# Interface mutations in a nanobody designed against probable cold shock protein A

Target, probable cold shock protein A: MPQGTVKWFNEEKGFGFITPDDGGKDLFVHFSAITGSTGFRTLQENQRVQFEVQASDRGPQAASVSVI

Starting nanobody (VHH, 125 residues): QVQLQESGGGLVQAGGSLRLSCTTSGFTFEVYSDSWFRQAPGEEREFVGAINAAGDITDYADSVEGRFTISRDNAKNTFYLQMNSLKTEDTAVYYCARLVESGDYYTPDSIELVWGQGTQVTVSS

The predicted pose of the binder on its target:
Amino acid sequence: MPQGTVKWFNEEKGFGFITPDDGGKDLFVHFSAITGSTGFRTLQENQRVQFEVQASDRGPQAASVSVI
Amino acid sequence: QVQLQESGGGLVQAGGSLRLSCTTSGFTFEVYSDSWFRQAPGEEREFVGAINAAGDITDYADSVEGRFTISRDNAKNTFYLQMNSLKTEDTAVYYCARLVESGDYYTPDSIELVWGQGTQVTVSS
């Protein structure tokens, strides 16, 4: 499962970007893609995450994102 | 360009209910989520809740969890805030907002929150 580091996440807007470990382009992550949370779906700068990559019309985005 | 308009605000007694609507129009490349915010006099605007584009994932501020529900009706280009068990501290101007992609490709600058004009909700004791 791909891993990376949260670059930033804006809680008000509910989105951010993940820097993949493989050196690819930063991936868009929406709050609805966050899993394993016990409450409000958010991420913090520099958190380590695992995720899936989903294709979209606008390029790939992160899915099933969880803190590791 | 996406445009949003709130409706349904007004005066309501504490313990009562009110349903706000946000009608959306205009072109955008992608919609990611719809959300509600509120601003009481002399306070900063605060997040109330959000729903994803598919309509199956929601998040709420602790202060409204269990009392407010966000829903979407894509056929009517409208999303809603159902407010139950209203308290005087819920008095505020309520804003709807939509997170959209305005460009051809993902960039931080092409993803923006578009705001409505606001509607007053007043909860009296």
């Amino acid at each position: 499962m791909p891993q990376g580091t949260v670059k930033w996440f804006n809680e008000e807007k509910g989105f951010g970007f993940i820097t993949p470990d493989d050196g690819g382009k930063d991936l868009f992550v929406h709050f609805s893609a966050i899993t394993g949370s016990t409450g409000f779906r958010t991420l913090q700068e520099n958190q380590r995450v695992q995720f899936e990559v989903q294709a979209s019309d606008r390029g790939p985005q992160a899915a099933s994102v969880s803190v590791i | 360009q996406v445009q949003l308009q709130e409706s349904g605000g007004g005066l309501v007694q504490a313990g009562g209910s009110l349903r706000l609507s946000c009608t959306t129009s205009g072109f955008t490349f992608e919609v990611y989520s719809d959300s509600w915010f509120r601003q009481a006099p002399g306070e900063e605007r605060e997040f109330v809740g959000a729903i994803n584009a598919a309509g199956d994932i929601t998040d709420y501020a602790d202060s409204v969890e269990g009392r407010f529900t966000i829903s979407r009706d894509n056929a009517k280009n409208t999303f809603y805030l159902q407010m139950n068990s209203l308290k005087t501290e819920d008095t505020a101007v309520y804003y709807c907002a939509r997170l959209v992609e305005s460009g051809d490709y993902y960039t931080p600058d092409s993803i923006e929150l578009v705001w409505g004009q606001g509607t007053q909700v007043t909860v009296s004791s």

The site centres on the target's strand residues W8, F15, F17, F28 and H30. Around them lie helical F31 and S32 and the loops carrying E12 and K13, F40 and R41, and S56 to G59. Numbering is sequential along each chain and follows no antibody scheme.

None of these nanobodies has been made or assayed, and all structures and outcomes are computed. Each variant is compared with the parent sequence, meaning the best design up to that point.

## G103K

G103K leaves the nanobody an about equally good binder in the prediction. This CDR3 position hydrogen-bonds to target R58 through its backbone, which lysine can do as well as glycine. Nanobody Y106 loses a hydrogen bond to target Q61 at no evident cost. The parent sequence keeps G103.

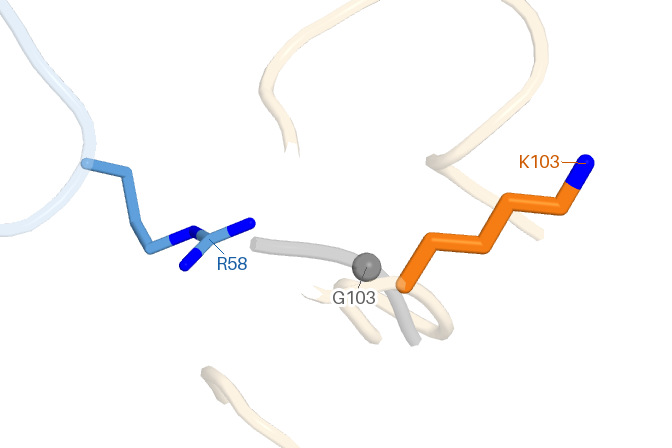
G103K beside target R58, with the old residue in gray, the new side chain in orange and target residues in blue. Here and below, any dashes link polar atoms that lie close in one sampled model; only those that persist from model to model count as bonds in the text.

## I57Y

If we introduce I57Y, we see much looser predicted binding. I57 in CDR2 rests against target S32 and R41. The variant cannot be placed reliably on the target, so its contacts are unknown, although a tyrosine ring may be too bulky here. Isoleucine stays.

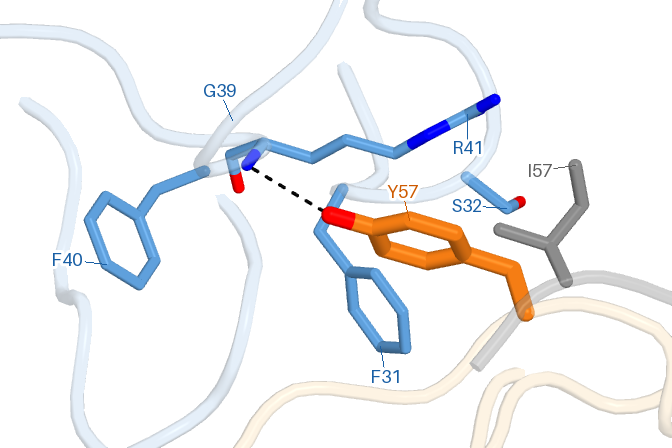
I57Y with target F31, S32, G39, F40 and R41.

## D59S

The predicted effect of D59S is that binding gets stronger. D59 in CDR2 lies against target F31, F40 and R41, forming a salt bridge with R41 and a hydrogen bond to its backbone. Serine keeps the hydrogen bond but gives up the salt bridge and the F40 contact. Nanobody Y60 gains a main-chain hydrogen bond with F40, and Y106 replaces P108 against target F17.

One inference is that stripping water from a carboxylate beside two phenylalanines costs more than the salt bridge repays. D59S is carried forward.

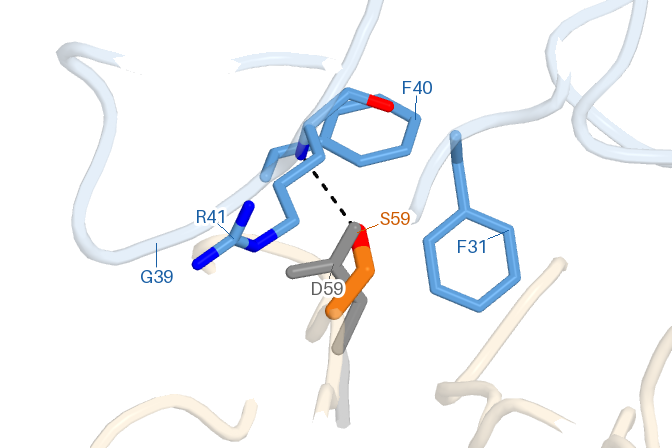
D59S with target F31, G39, F40 and R41.

## S59N

Computed affinity following S59N turns out higher. Asparagine keeps the hydrogen bond to the target R41 backbone and reaches F40 again, plausibly because it offers aspartate's size without its charge. Nanobody F47, Y106 and P108 gain contacts with target E12, G59 and F17, respectively, while T58 and Y60 lose their backbone hydrogen bonds to the target. N59 enters the parent sequence.

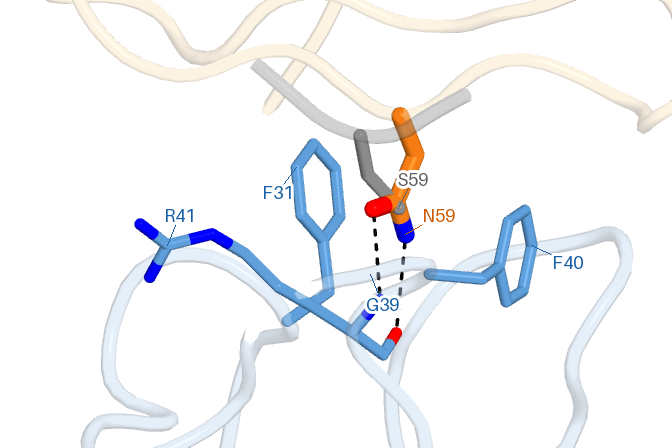
S59N with target F31, G39, F40 and R41.

## N59Y and L113E

Together, N59Y and L113E leave the nanobody a far weaker predicted binder. No dependable model of the complex emerges. Tyrosine may crowd the space beside target F31, F40 and R41, while glutamate replaces a CDR3 leucine that leans on target K13. Either mutation could be responsible, and neither is kept.

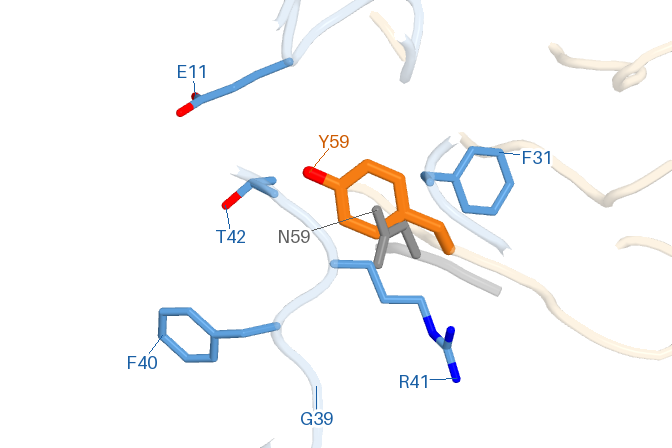
N59Y among target residues including F31, F40 and R41.

## L99N and G103E

If we introduce L99N and G103E, modelled binding becomes much looser. In CDR3, L99 sits against target K13 and F15, whereas asparagine makes only a hydrogen bond to the K13 backbone. E103 loses the backbone hydrogen bond to target R58 and merely grazes that residue. Nanobody S33 also loses its bond to target H30, and nanobody E30 comes near the like-charged target D57.

Losing hydrophobic cover on F15 is a plausible cause, but the two mutations are not separated. Both are dropped.

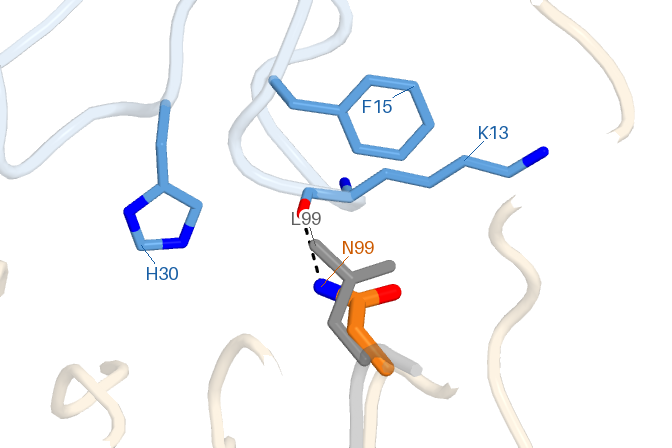
L99N with target K13, F15 and H30.

## S33Y

The expected effect of S33Y is that binding gets much weaker. The small serine in CDR1 hydrogen-bonds to target H30. Tyrosine holds its hydroxyl much farther out and probably cannot fit the same space, though the variant's position on the target is too uncertain to confirm this. S33 is retained.

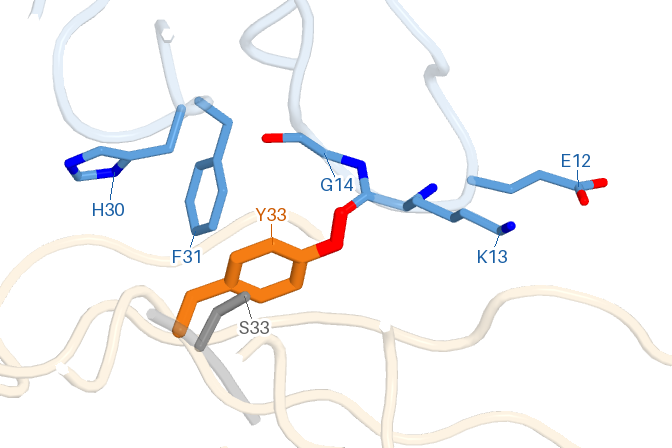
S33Y with target E12, K13, G14, H30 and F31.

## N59D and I111Y

Predicted affinity following N59D and I111Y turns out far lower. Aspartate restores the salt bridge with target R41, and Y111 in CDR3 reaches target F17 in addition to F15 and F28. Meanwhile, nanobody F47, I57 and Y106 lose contact with target E12, F31 and G59, respectively.

The earlier variants already place aspartate below asparagine at position 59, so the share due to I111Y is unclear. The parent sequence is unchanged.

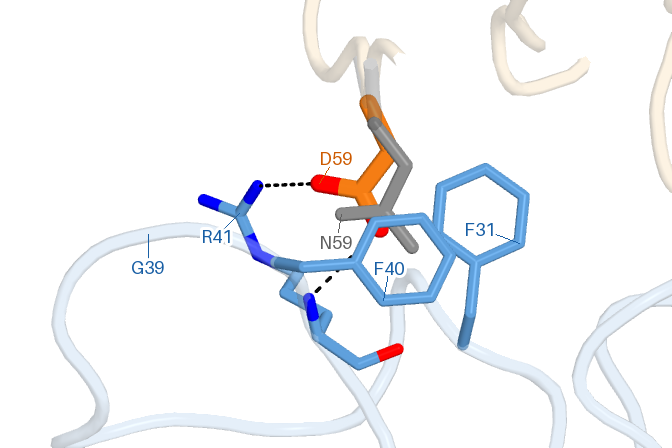
N59D with target F31, G39, F40 and R41.

## G103D

G103D leaves the nanobody a comparable binder in the model. The backbone hydrogen bond to target R58 persists, and the carboxylate forms no salt bridge with it. Since lysine is also tolerated, side-chain charge seems to matter little here. G103 stays.

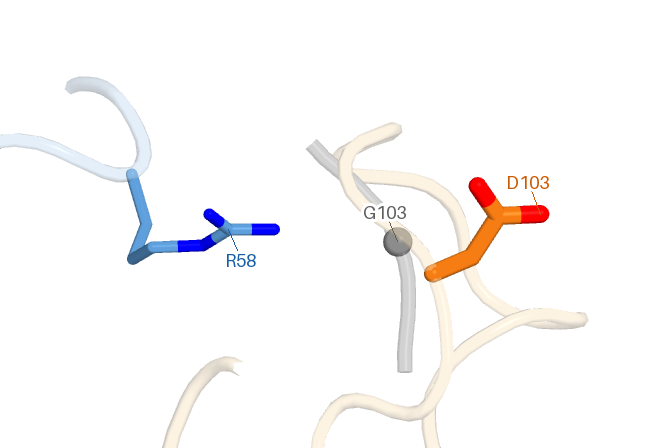
G103D beside target R58.

## S33P and P108L

If we introduce S33P and P108L, the prediction is much looser binding, with no trustworthy arrangement of the complex. Proline at 33 removes the hydroxyl that bonds to target H30 and constrains the backbone. Leucine at 108 replaces a compact CDR3 ring that lies against target W8 and F17. Either could disturb the interface, and both are discarded.

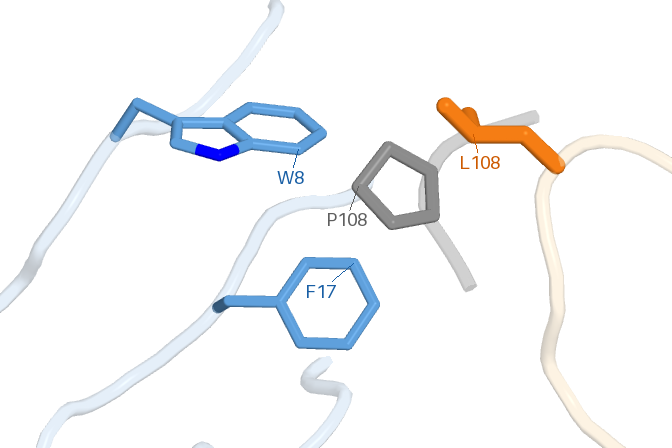
P108L with target W8 and F17, the variant superimposed on the parent sequence's pose.

## N59Q

The predicted effect of N59Q is that binding gets neither clearly stronger nor weaker. Glutamine preserves the contacts with target F31, F40 and R41, including the hydrogen bond, suggesting that a slightly longer neutral amide also fits. Nanobody L99 and P108 lose contact with target K13 and W8, respectively, without apparent penalty. N59 is retained.

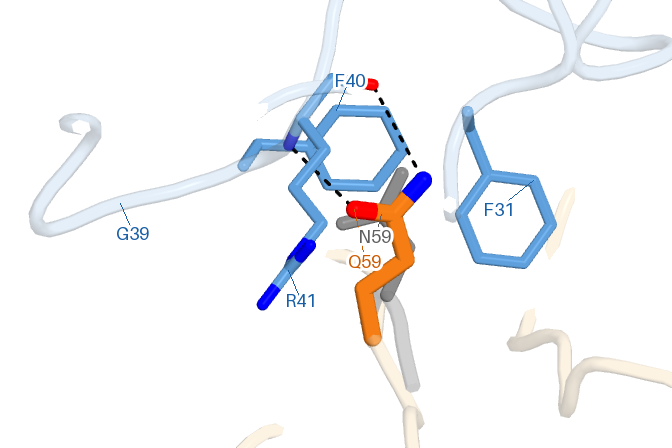
N59Q with target F31, G39, F40 and R41.

## G103W

Computed affinity following G103W turns out essentially unchanged. Tryptophan only brushes target R58, and the backbone hydrogen bond is gone, but a new salt bridge from nanobody D104 to R58 may compensate. Nanobody Y106 and P108 also lose contact with target G59 and W8, respectively. The mutation is not adopted.

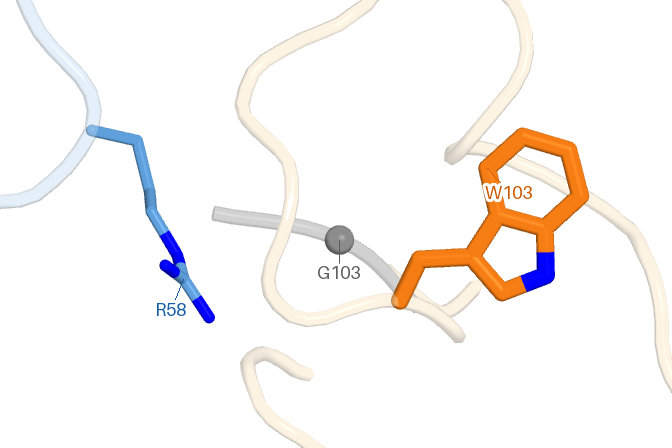
G103W beside target R58.

## I57E and N59E

I57E with N59E leaves the nanobody a much weaker binder by prediction. In the parent sequence, both positions touch target F31 and R41. Glutamates might seem suited to the arginine, but they would also put adjacent negative charges against an aromatic surface. This remains an inference, because the variant has no well-defined binding mode. Neither mutation is kept.

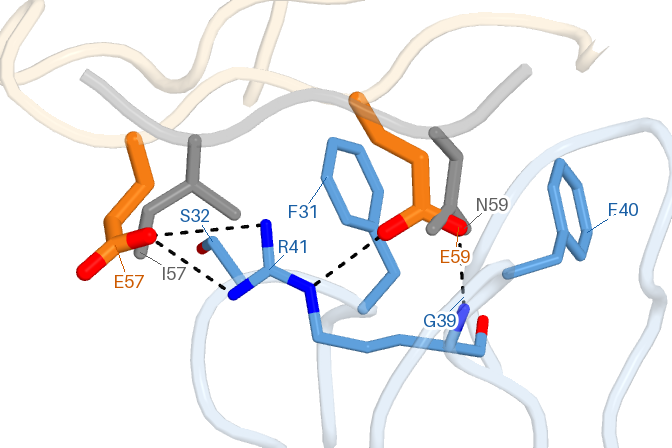
I57E and N59E with target F31, S32, G39, F40 and R41.

## N59W and G103Y

If we introduce N59W and G103Y, we see far looser modelled binding, and the new contacts cannot be assigned. Position 103 tolerates even tryptophan beside target R58, so suspicion falls on the large indole at 59, next to target F31, F40 and R41. Neither mutation is examined alone, however. The parent sequence stands.

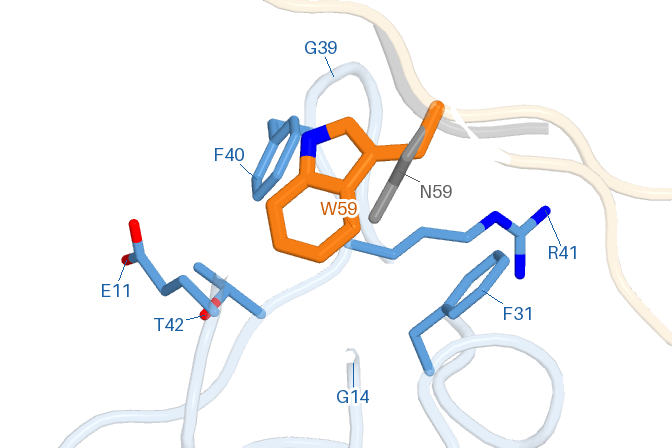
N59W among target residues including F31, F40 and R41, the variant overlaid on the parent sequence's pose.

## Y32L and E101P

The expected effect of Y32L with E101P is that binding gets stronger. L32 in CDR1 keeps tyrosine's contact with target F28 and its backbone hydrogen bond to target H30. P101 in CDR3 still lies against target R58 but cannot form glutamate's salt bridge, and nanobody E30 now pairs with R58 instead. Nanobody Y106 loses contact with target G59.

Proline may stiffen CDR3 in a useful shape, but the contacts do not clearly explain the gain, and neither mutation can be credited alone. Both are carried forward.

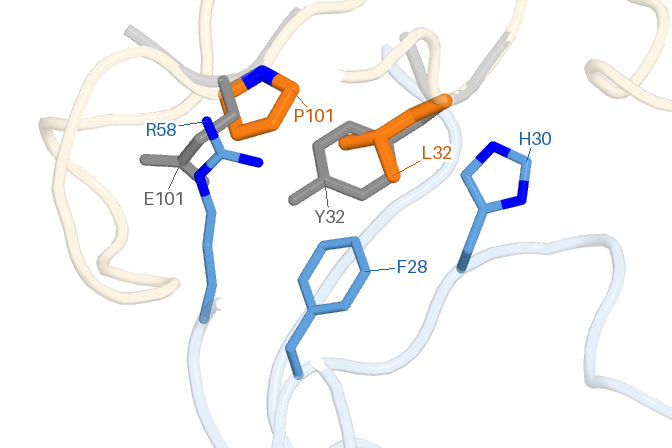
Y32L and E101P with target F28, H30 and R58.

## T107A

Predicted affinity following T107A turns out about the same. Threonine and alanine both make only glancing contact with target F17, so this CDR3 side chain probably contributes little. T107 stays.

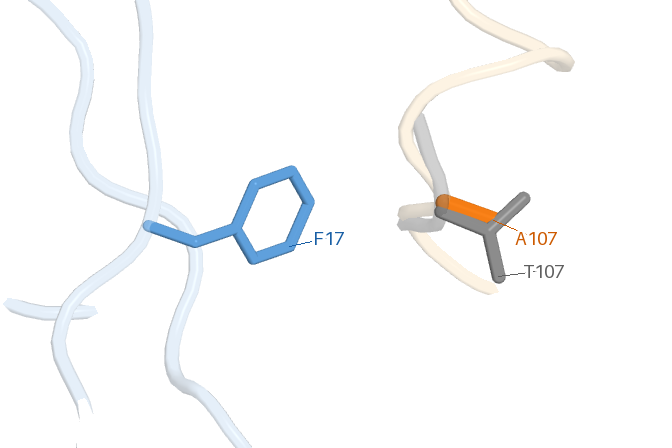
T107A beside target F17.

## The resulting design

The best design carries Y32L, D59N and E101P relative to the starting nanobody. It is predicted to bind far better than that sequence, and its interface is modelled with confidence.

Final nanobody: QVQLQESGGGLVQAGGSLRLSCTTSGFTFEVLSDSWFRQAPGEEREFVGAINAAGDITNYADSVEGRFTISRDNAKNTFYLQMNSLKTEDTAVYYCARLVPSGDYYTPDSIELVWGQGTQVTVSS

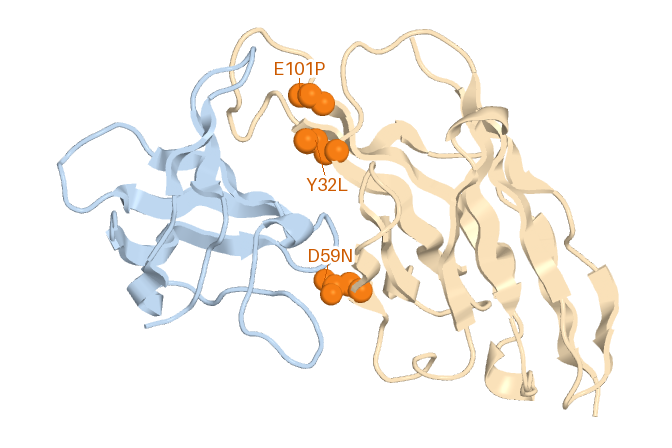
The whole final complex, with the target in pale blue, the nanobody in pale orange and side chains that differ from the start as orange spheres.

## What the predictions favor against this target

The predictions favor hydrophobic side chains over the target's aromatic strands. Nanobody L32 and Y106 meet F28, L99 meets F15, I111 spans both, and P108 covers W8 and F17. Beside them, a small hydrogen-bonding serine at 33 suits target H30.

At the patch formed by target F31, F40 and R41, they favor isoleucine at nanobody position 57 and a neutral amide, asparagine or glutamine, at 59 to bond with the R41 backbone. Target R58 is held by nanobody E30, P101, Y106 and the backbone of 103, with P101 supported only in combination with L32. Position 103 accepts lysine, aspartate or tryptophan, and 107 accepts alanine, without predicted gain.

The clearest things to avoid are tyrosine at 33 or 57 and aspartate at 59, despite its salt bridge. Paired mutations also argue, less directly, against aromatic residues at 59, glutamates at 57 and 59, and replacing L99, P108, I111 or L113.